Substitutions in an antibody Fv directed at Porphyromonas ThiS

The target was the thiamine biosynthesis protein ThiS from Porphyromonas: MEITLNRERIEIPENSSLETILKEHGWENGHVAVAINKTIIKRTAWAETIIRPGDDILIIGAVRGG

The starting Fv was: VH: QVQLLQSGAELVRPGASVTLSCKASGYDILFYTIHWVKQTPVRGLDWIGAFNLVIDHAASNQKVKGRAILTADKSSSTAYMELRSLTSEDSAVYYCTREDFTRGMDVWGTGTTVTVSS VL: DVLMTQTPLSLPVSLGGQASISCRSSQSLLNSNGNTYLEWYLQKPGQSPKLLIYKVSNRASGVPDRFSGSGSGTDFTLKISRVETEDLGVYYCFQSSSGTLTFGGGTKLEIK

Computed backbone of the complex, before any changes:
Amino acid sequence: MEITLNRERIEIPENSSLETILKEHGWENGHVAVAINKTIIKRTAWAETIIRPGDDILIIGAVRGG
Amino acid sequence: QVQLLQSGAELVRPGASVTLSCKASGYDILFYTIHWVKQTPVRGLDWIGAFNLVIDHAASNQKVKGRAILTADKSSSTAYMELRSLTSEDSAVYYCTREDFTRGMDVWGTGTTVTVSS
Amino acid sequence: DVLMTQTPLSLPVSLGGQASISCRSSQSLLNSNGNTYLEWYLQKPGQSPKLLIYKVSNRASGVPDRFSGSGSGTDFTLKISRVETEDLGVYYCFQSSSGTLTFGGGTKLEIK
Repeated sequence: MEITLNRERIEIPENSSLETILKEHGWENGHVAVAINKTIIKRTAWAETIIRPGDDILIIGAVRGG
Repeated sequence: QVQLLQSGAELVRPGASVTLSCKASGYDILFYTIHWVKQTPVRGLDWIGAFNLVIDHAASNQKVKGRAILTADKSSSTAYMELRSLTSEDSAVYYCTREDFTRGMDVWGTGTTVTVSS
Repeated sequence: DVLMTQTPLSLPVSLGGQASISCRSSQSLLNSNGNTYLEWYLQKPGQSPKLLIYKVSNRASGVPDRFSGSGSGTDFTLKISRVETEDLGVYYCFQSSSGTLTFGGGTKLEIK
């Protein structure tokens, strides 16, 4: 399924969690916040948040990443 | 159009404080980190610090630690840098700039000249 | 702090010629997440800096393909083919991979 990650269109497996996407891109343990469709998703909810087709995901970084 | 509009020139005395403003338009500052960069003819560009509203996180260069206070106000779409205990070495042009996460500082303000006179 | 050393400090070039600017860091810029956050900026006379290259080799939007970045670890290069008058100014490398974020000292590109 197609989604947008920081304004780039990418293909991901269906039923992927937000945590899985962040892990694959190296940000699971990073000093980041995440928004889906302009709504902030708390870190405690990343594992239970299932990505939908066409979701607009924005990773928002701290000054120093990990 | 994405823009960062900075406050006008400042003339201040040694020991005083100054607050520089950086108004964002064309995007939501909640979703981006704002950096502050100092420029002098001798040293070129120096990173001062950055602030991210969502994470509520500030970081600053060791050289200005404790003197630079970085904040932002979402309702006015404005970032601020307060610089305290000014000396002549703080005379410079100061830029605010937006980071597009991992893709660099893609939008720069027009710069604010600060002159610290003895 | 990571020291960023640029060479040369001043680079005279003929119009239509090629320029090569070196940036060397005091430690590896490979971040623990596998990315290298090395960027290049151009400041034209009287203007604010502008982003040219991010993550070593990716051109920012609107940057002509005659600009190319390369390198890894501690050694990085910006190459400019077919130099034009709008390319003149001061070039800075910048790292956000490790520690305090640091700029190089700058390289002034000027016409011979």

The site comprised a hydrophobic patch around Ala35, Ile40 and Leu58 to Ile60, bordered by Lys38; a polar stretch from Asn6 to Glu8; a loop bearing Trp27; and the C-terminal tail, Gly61 to Gly66. Antibody residues are marked HC (heavy chain) or LC (light chain) and numbered sequentially along each chain; unmarked residues belong to the target. All structures and effects were computed, and none was measured experimentally.

1. In the HC F31S mutant, the predicted interaction was greatly weakened. HC Phe31, in CDR-H1, had rested against Ala35, Lys38, Leu58 and Ile60. With serine, the complex could not be modelled reliably, suggesting that this patch needed a larger, nonpolar partner.

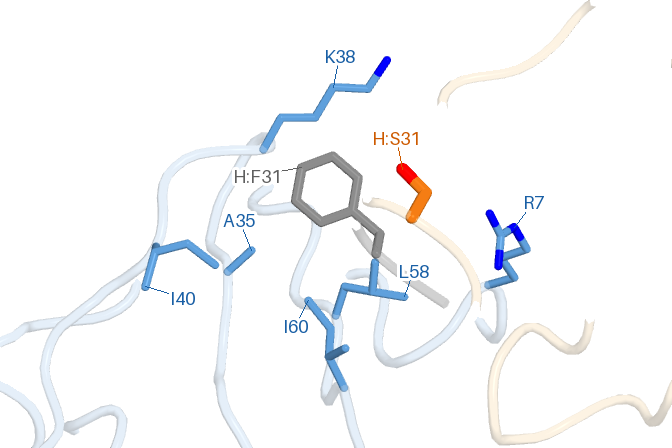
HC F31S (old side chain gray, new orange) is shown with target Ala35, Lys38, Leu58 and Ile60 (blue). Here and below, any dashes link polar atoms that lie close in one sampled model; the description keeps to bonds found in a majority of the models.

2. With LC N31H, binding was expected to stay level with the current lead, still the starting Fv. The CDR-L1 asparagine had made no consistent contact, and histidine only grazed Arg64. The substitution was set aside.

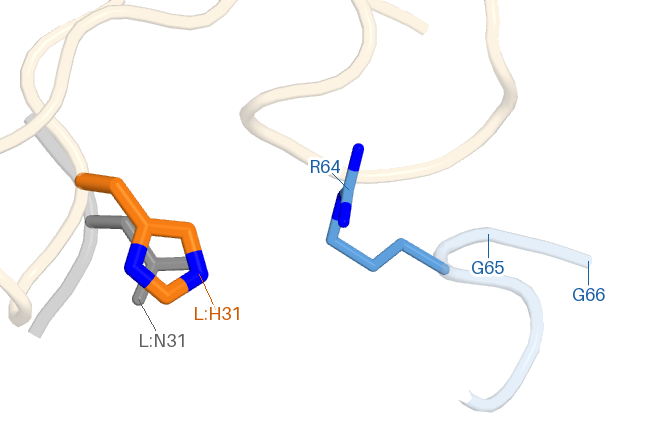
LC N31H is shown with target Arg64, Gly65 and Gly66.

3. For HC T102P with LC T100I, essentially no effect on affinity was predicted. In CDR-H3, proline gave up threonine's contact with Trp27 and only brushed Asn6, while LC position 100 remained unengaged. HC Phe101 gained a backbone hydrogen bond to Asn6, perhaps offsetting the lost salt bridge between HC Arg103 and Glu8. Neither substitution was kept.

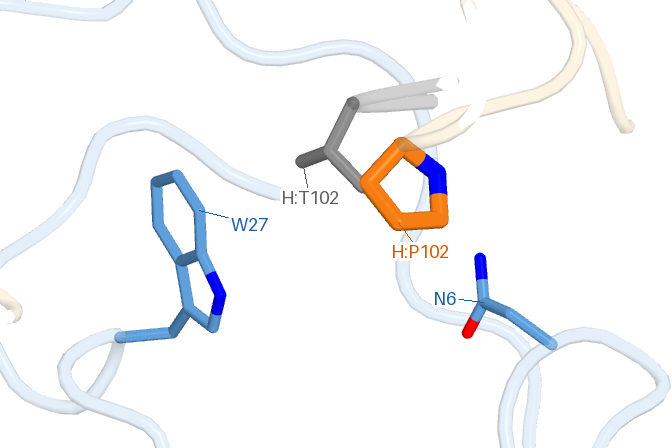
HC T102P is shown with target Asn6 and Trp27.

4. The LC G99W substitution was neutral for predicted affinity and was not kept. The CDR-L3 glycine had skimmed Arg64, whereas tryptophan lay against Gly65, which apparently offered a large ring little to grip.

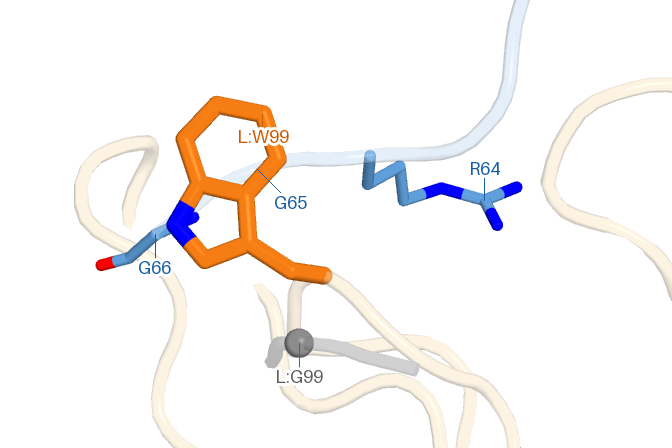
LC G99W is shown with target Arg64, Gly65 and Gly66.

5. In the HC T102I/R103K mutant, the modelled interaction was strengthened, and it became the current lead. Isoleucine contacted Asn6, where threonine had met Trp27. HC Arg103 had bonded to the Asn6 backbone and paired with Glu8, but close to the like charge of Arg7; lysine instead hydrogen-bonded to the Arg7 backbone. HC Asp100 also gained a hydrogen bond to Asn6. Reduced repulsion may have helped, though neither substitution was tested alone.

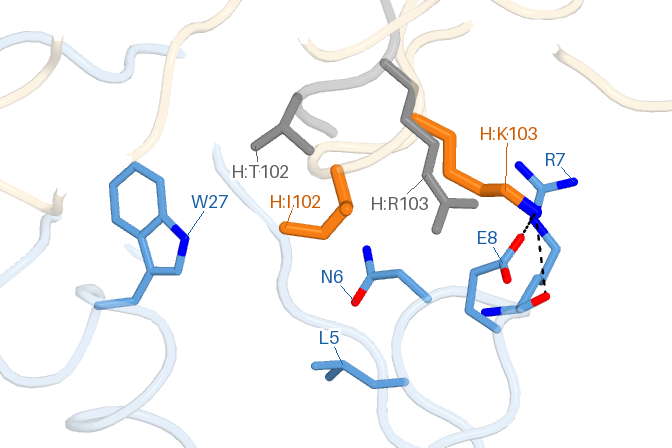
HC T102I and R103K are shown with target Asn6, Arg7, Glu8 and Trp27.

6. With HC Y32H and F101L, binding was expected to decrease, so the current lead stood. The CDR-H1 tyrosine and its replacement both made only glancing contacts. HC Phe101 had reached across Trp27, Val32, Ile59 to Gly61, Val63 and Arg64, and leucine lost Val32, Ile60 and Val63. That smaller footprint was a plausible cause, although the substitutions were not separated.

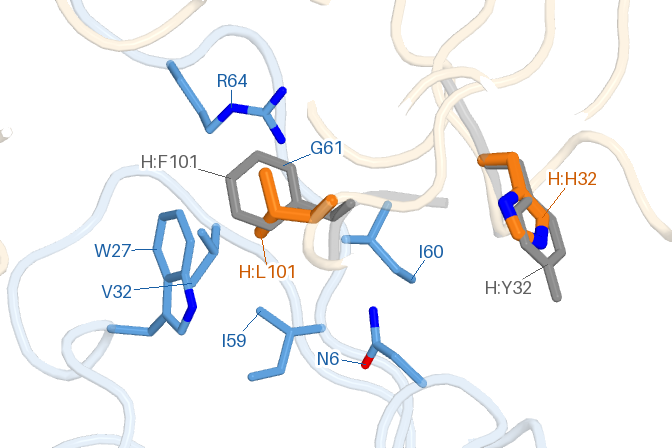
HC Y32H and F101L are shown with target Trp27, Val32, Ile59, Ile60 and Arg64.

7. The predicted effect of HC N52T on affinity was detrimental, and it was dropped. Both residues made only faint contacts from CDR-H2, but nearby HC Thr33 lost its hydrogen bond to the Gly61 backbone and its contact with Ala62. The damage may therefore have been indirect.

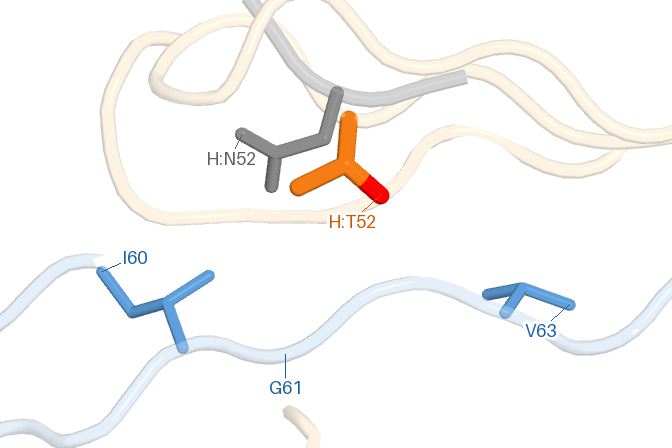
HC N52T is shown with target Ile60, Gly61 and Val63.

8. Together, HC I102L and LC Y37F sharply reduced predicted affinity and were discarded. Leucine contacted Trp27 instead of Asn6. LC Tyr37, in CDR-L1, had leaned on Trp27 and Arg64, but phenylalanine scarcely reached Trp27. HC Asp100 also lost its hydrogen bond to Asn6. Either a change in branching or a missing hydroxyl could have unsettled the fit.

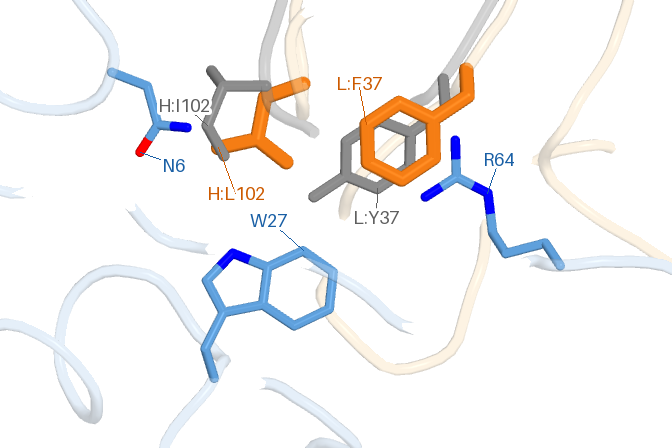
HC I102L and LC Y37F are shown with target Asn6, Trp27 and Arg64.

9. In the HC D100Q/F101E mutant, the predicted interaction was greatly weakened, and no reliable binding geometry emerged. HC Asp100 had hydrogen-bonded to Asn6 and formed a salt bridge with Arg7, which neutral glutamine cannot make. Glutamate put a charge where HC Phe101 had met a largely nonpolar surface. Both probably hurt, and the pair was rejected.

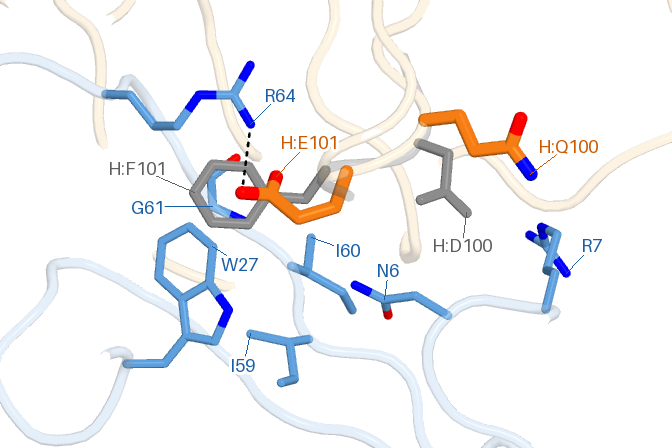
HC D100Q and F101E are shown with target Asn6, Arg7, Trp27 and Ile59.

10. With HC K103G and LC S96G, binding was expected to fall far below that of the current lead, which was retained. The glycines lost the lysine's hydrogen bond to the Arg7 backbone and the CDR-L3 serine's to Arg64. The Fv shifted on the target, perhaps because it had lost polar anchors on both chains.

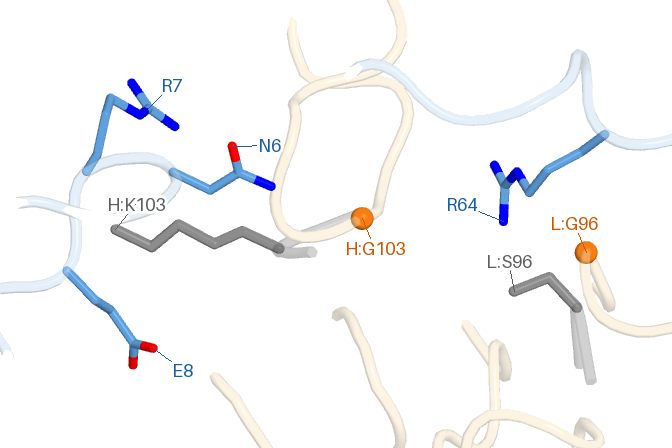
HC K103G and LC S96G are shown with target Asn6, Arg7, Glu8 and Arg64.

11. The computed effect of HC F31E on affinity was detrimental, and it was not kept. Glutamate formed salt bridges with Arg7 and Lys38 and still met Leu58, but gave up phenylalanine's contacts with Ala35, Ile40 and Ile60. Exposed charge pairs apparently could not repay the lost hydrophobic burial.

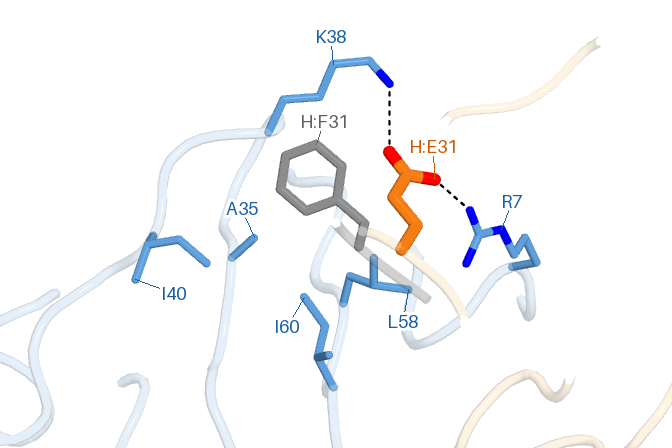
HC F31E is shown with target Arg7, Ala35, Lys38, Ile40, Leu58 and Ile60.

12. The HC F31M substitution enhanced predicted affinity and joined the current lead. Methionine kept the contacts with Ala35, Lys38, Ile40 and Leu58, though not Ile60, and HC Tyr32 settled against Leu58. Nonpolar like phenylalanine but more flexible, it may have fitted the patch with less strain.

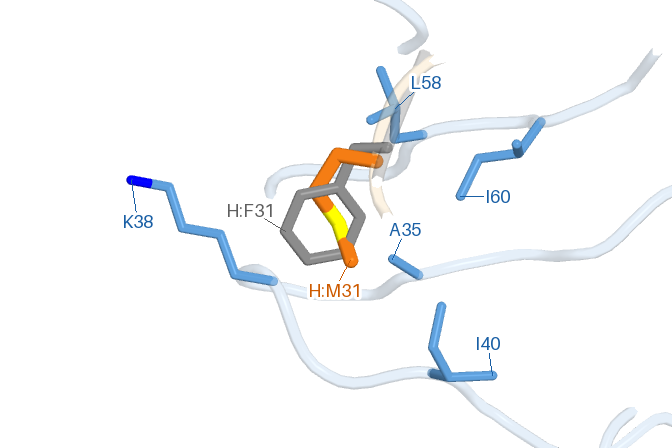
HC F31M is shown with target Ala35, Lys38, Ile40, Leu58 and Ile60.

13. In the HC F101I/D106E mutant, the modelled interaction was weakened, and the current lead was unchanged. At CDR-H3 position 106, glutamate preserved aspartate's salt bridge with Arg7. Isoleucine, like leucine earlier, lost Val32, Ile60 and Val63, making removal of the aromatic ring the likelier cause.

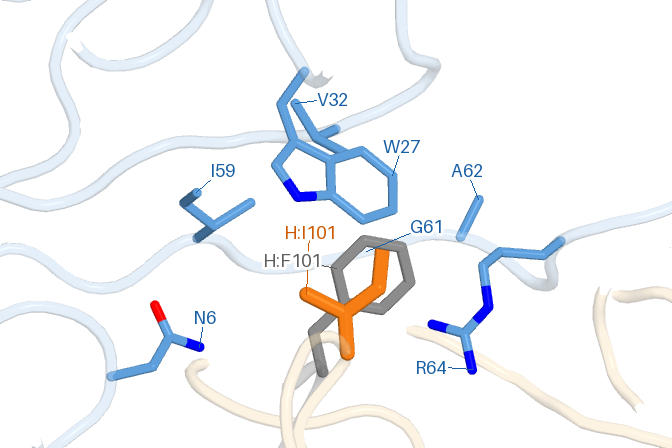
HC F101I is shown with target Trp27, Val32, Ile59, Gly61 and Arg64.

14. When LC N31H was tried on the current lead, binding was expected to increase, and it was adopted. Here asparagine had hydrogen-bonded to the Gly65 backbone; histidine bonded to the Arg64 backbone and lay against Trp27 and Arg64. Since the same substitution had been neutral before, the intervening HC changes had presumably repositioned its partners.

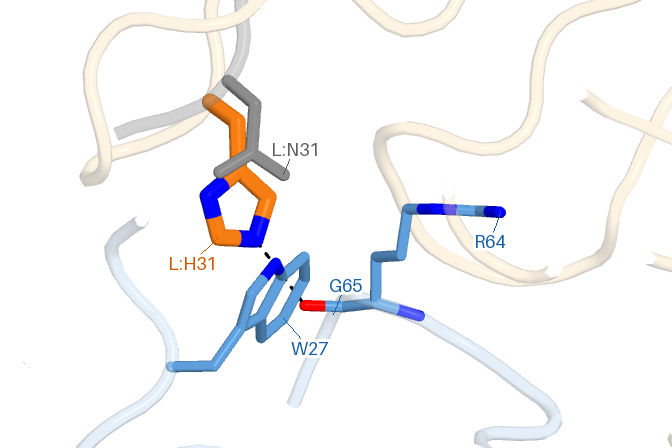
LC N31H is shown with target Trp27, Arg64 and Gly65.

15. The predicted effect of HC I55V with LC S98G on affinity was beneficial, and both were carried forward. In CDR-H2, valine kept isoleucine's contacts with Ile60 and Gly61 but lost Ala62. In CDR-L3, where serine had been unengaged, glycine formed a main-chain hydrogen bond with Gly65. Its flexibility may have allowed this, though neither substitution was isolated.

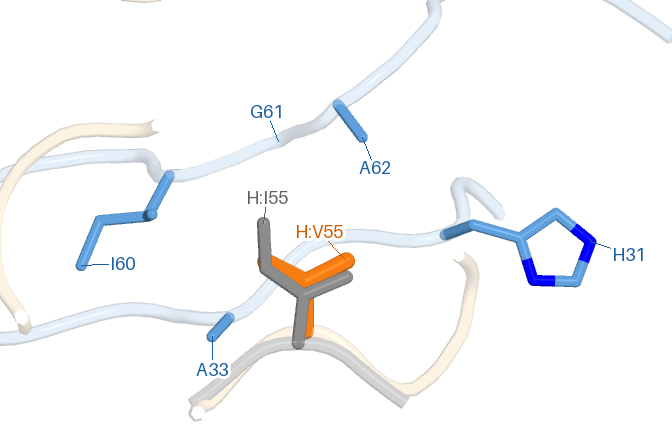
HC I55V is shown with target Ile60, Gly61 and Ala62.

16. The HC T33R substitution greatly reduced predicted affinity and was rejected. Arginine kept the CDR-H1 threonine's hydrogen bond to the Gly61 backbone and contact with Ala62, and also reached Val63. However, it brought positive charge near Arg64, and the Fv shifted, suggesting both repulsion and crowding.

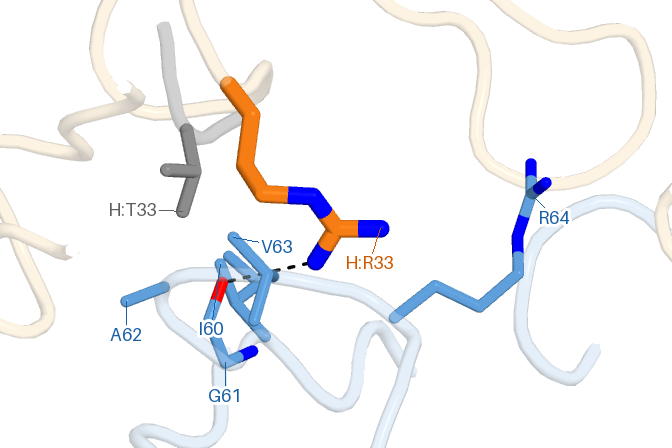
HC T33R is shown with target Gly61, Ala62, Val63 and Arg64.

17. In the HC T33I/LC Y37R mutant, the predicted interaction was greatly weakened, so neither was kept. Isoleucine touched Gly61 and Val63 but lacked threonine's hydrogen-bonding hydroxyl. Arginine met Gly66, abandoning tyrosine's contacts with Trp27 and Arg64. Either loss could have been responsible.

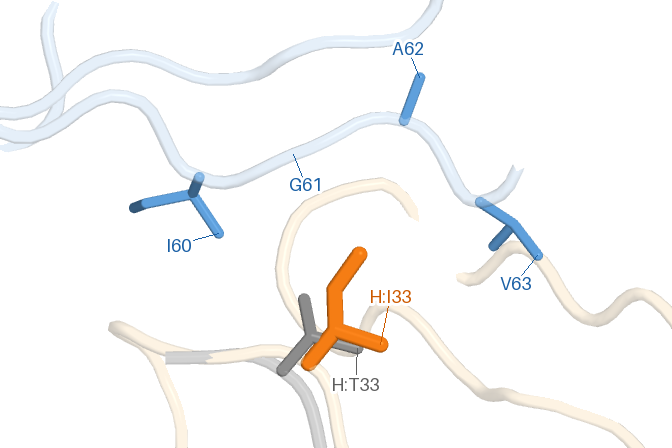
HC T33I is shown with target Ile60, Gly61, Ala62 and Val63.

18. With HC Y32E, binding was expected to decrease sharply, and the current lead stood. Glutamate traded tyrosine's contact with Leu58 for a salt bridge with Arg7. That arginine already paired with HC Asp100 and HC Asp106, so another acid probably added little.

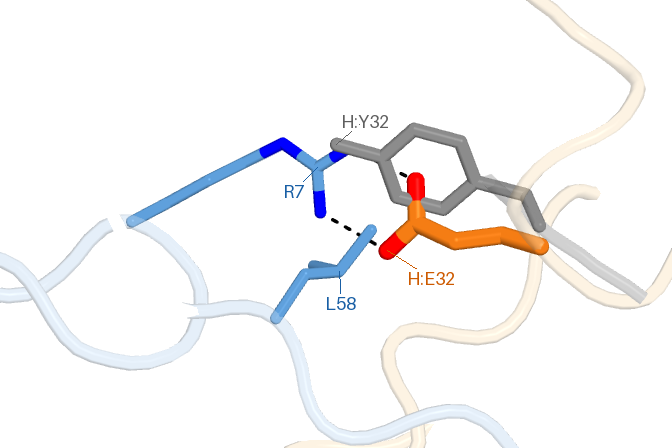
HC Y32E is shown with target Arg7 and Leu58.

The best design was mutant 15, carrying HC F31M, I55V, T102I and R103K with LC N31H and S98G. Its interface was modelled with confidence, and it was predicted to bind far better than the starting Fv.

Its sequence was: VH: QVQLLQSGAELVRPGASVTLSCKASGYDILMYTIHWVKQTPVRGLDWIGAFNLVVDHAASNQKVKGRAILTADKSSSTAYMELRSLTSEDSAVYYCTREDFIKGMDVWGTGTTVTVSS VL: DVLMTQTPLSLPVSLGGQASISCRSSQSLLHSNGNTYLEWYLQKPGQSPKLLIYKVSNRASGVPDRFSGSGSGTDFTLKISRVETEDLGVYYCFQSSGGTLTFGGGTKLEIK

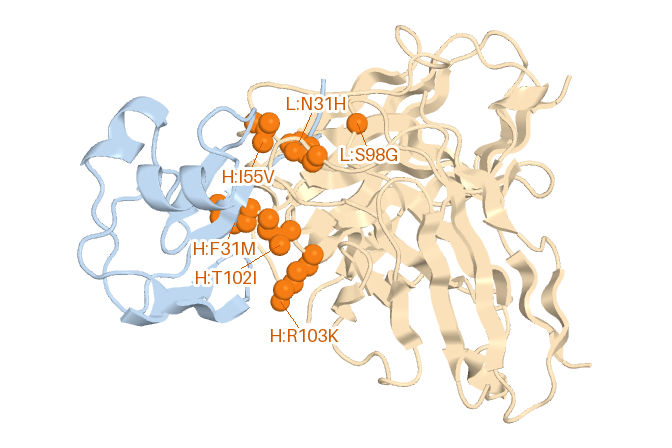
The final complex is shown with the target pale blue, the Fv pale orange and the substituted side chains as orange spheres.

Over the hydrophobic patch, the predictions favored a sizeable nonpolar residue at HC 31, methionine above phenylalanine, with tyrosine beside it at HC 32. They also favored the broad ring of HC Phe101 between Trp27, Ile59 and the tail, although its replacements always came with other substitutions.

Along the tail, the preferred designs bonded to the target's backbone through small, polar HC Thr33, through LC His31 and through flexible LC Gly98. They retained HC Asn52, along with LC Tyr37 and LC Ser96 at Arg64. At Asn6 to Glu8, they combined acids at HC 100 and 106 with HC Ile102 and HC Lys103, which paired with Glu8 in the final model.

The predictions argued against small polar residues on the hydrophobic patch, acids that exchanged nonpolar contacts for salt bridges, and a bulky positive side chain at HC 33, near Arg64.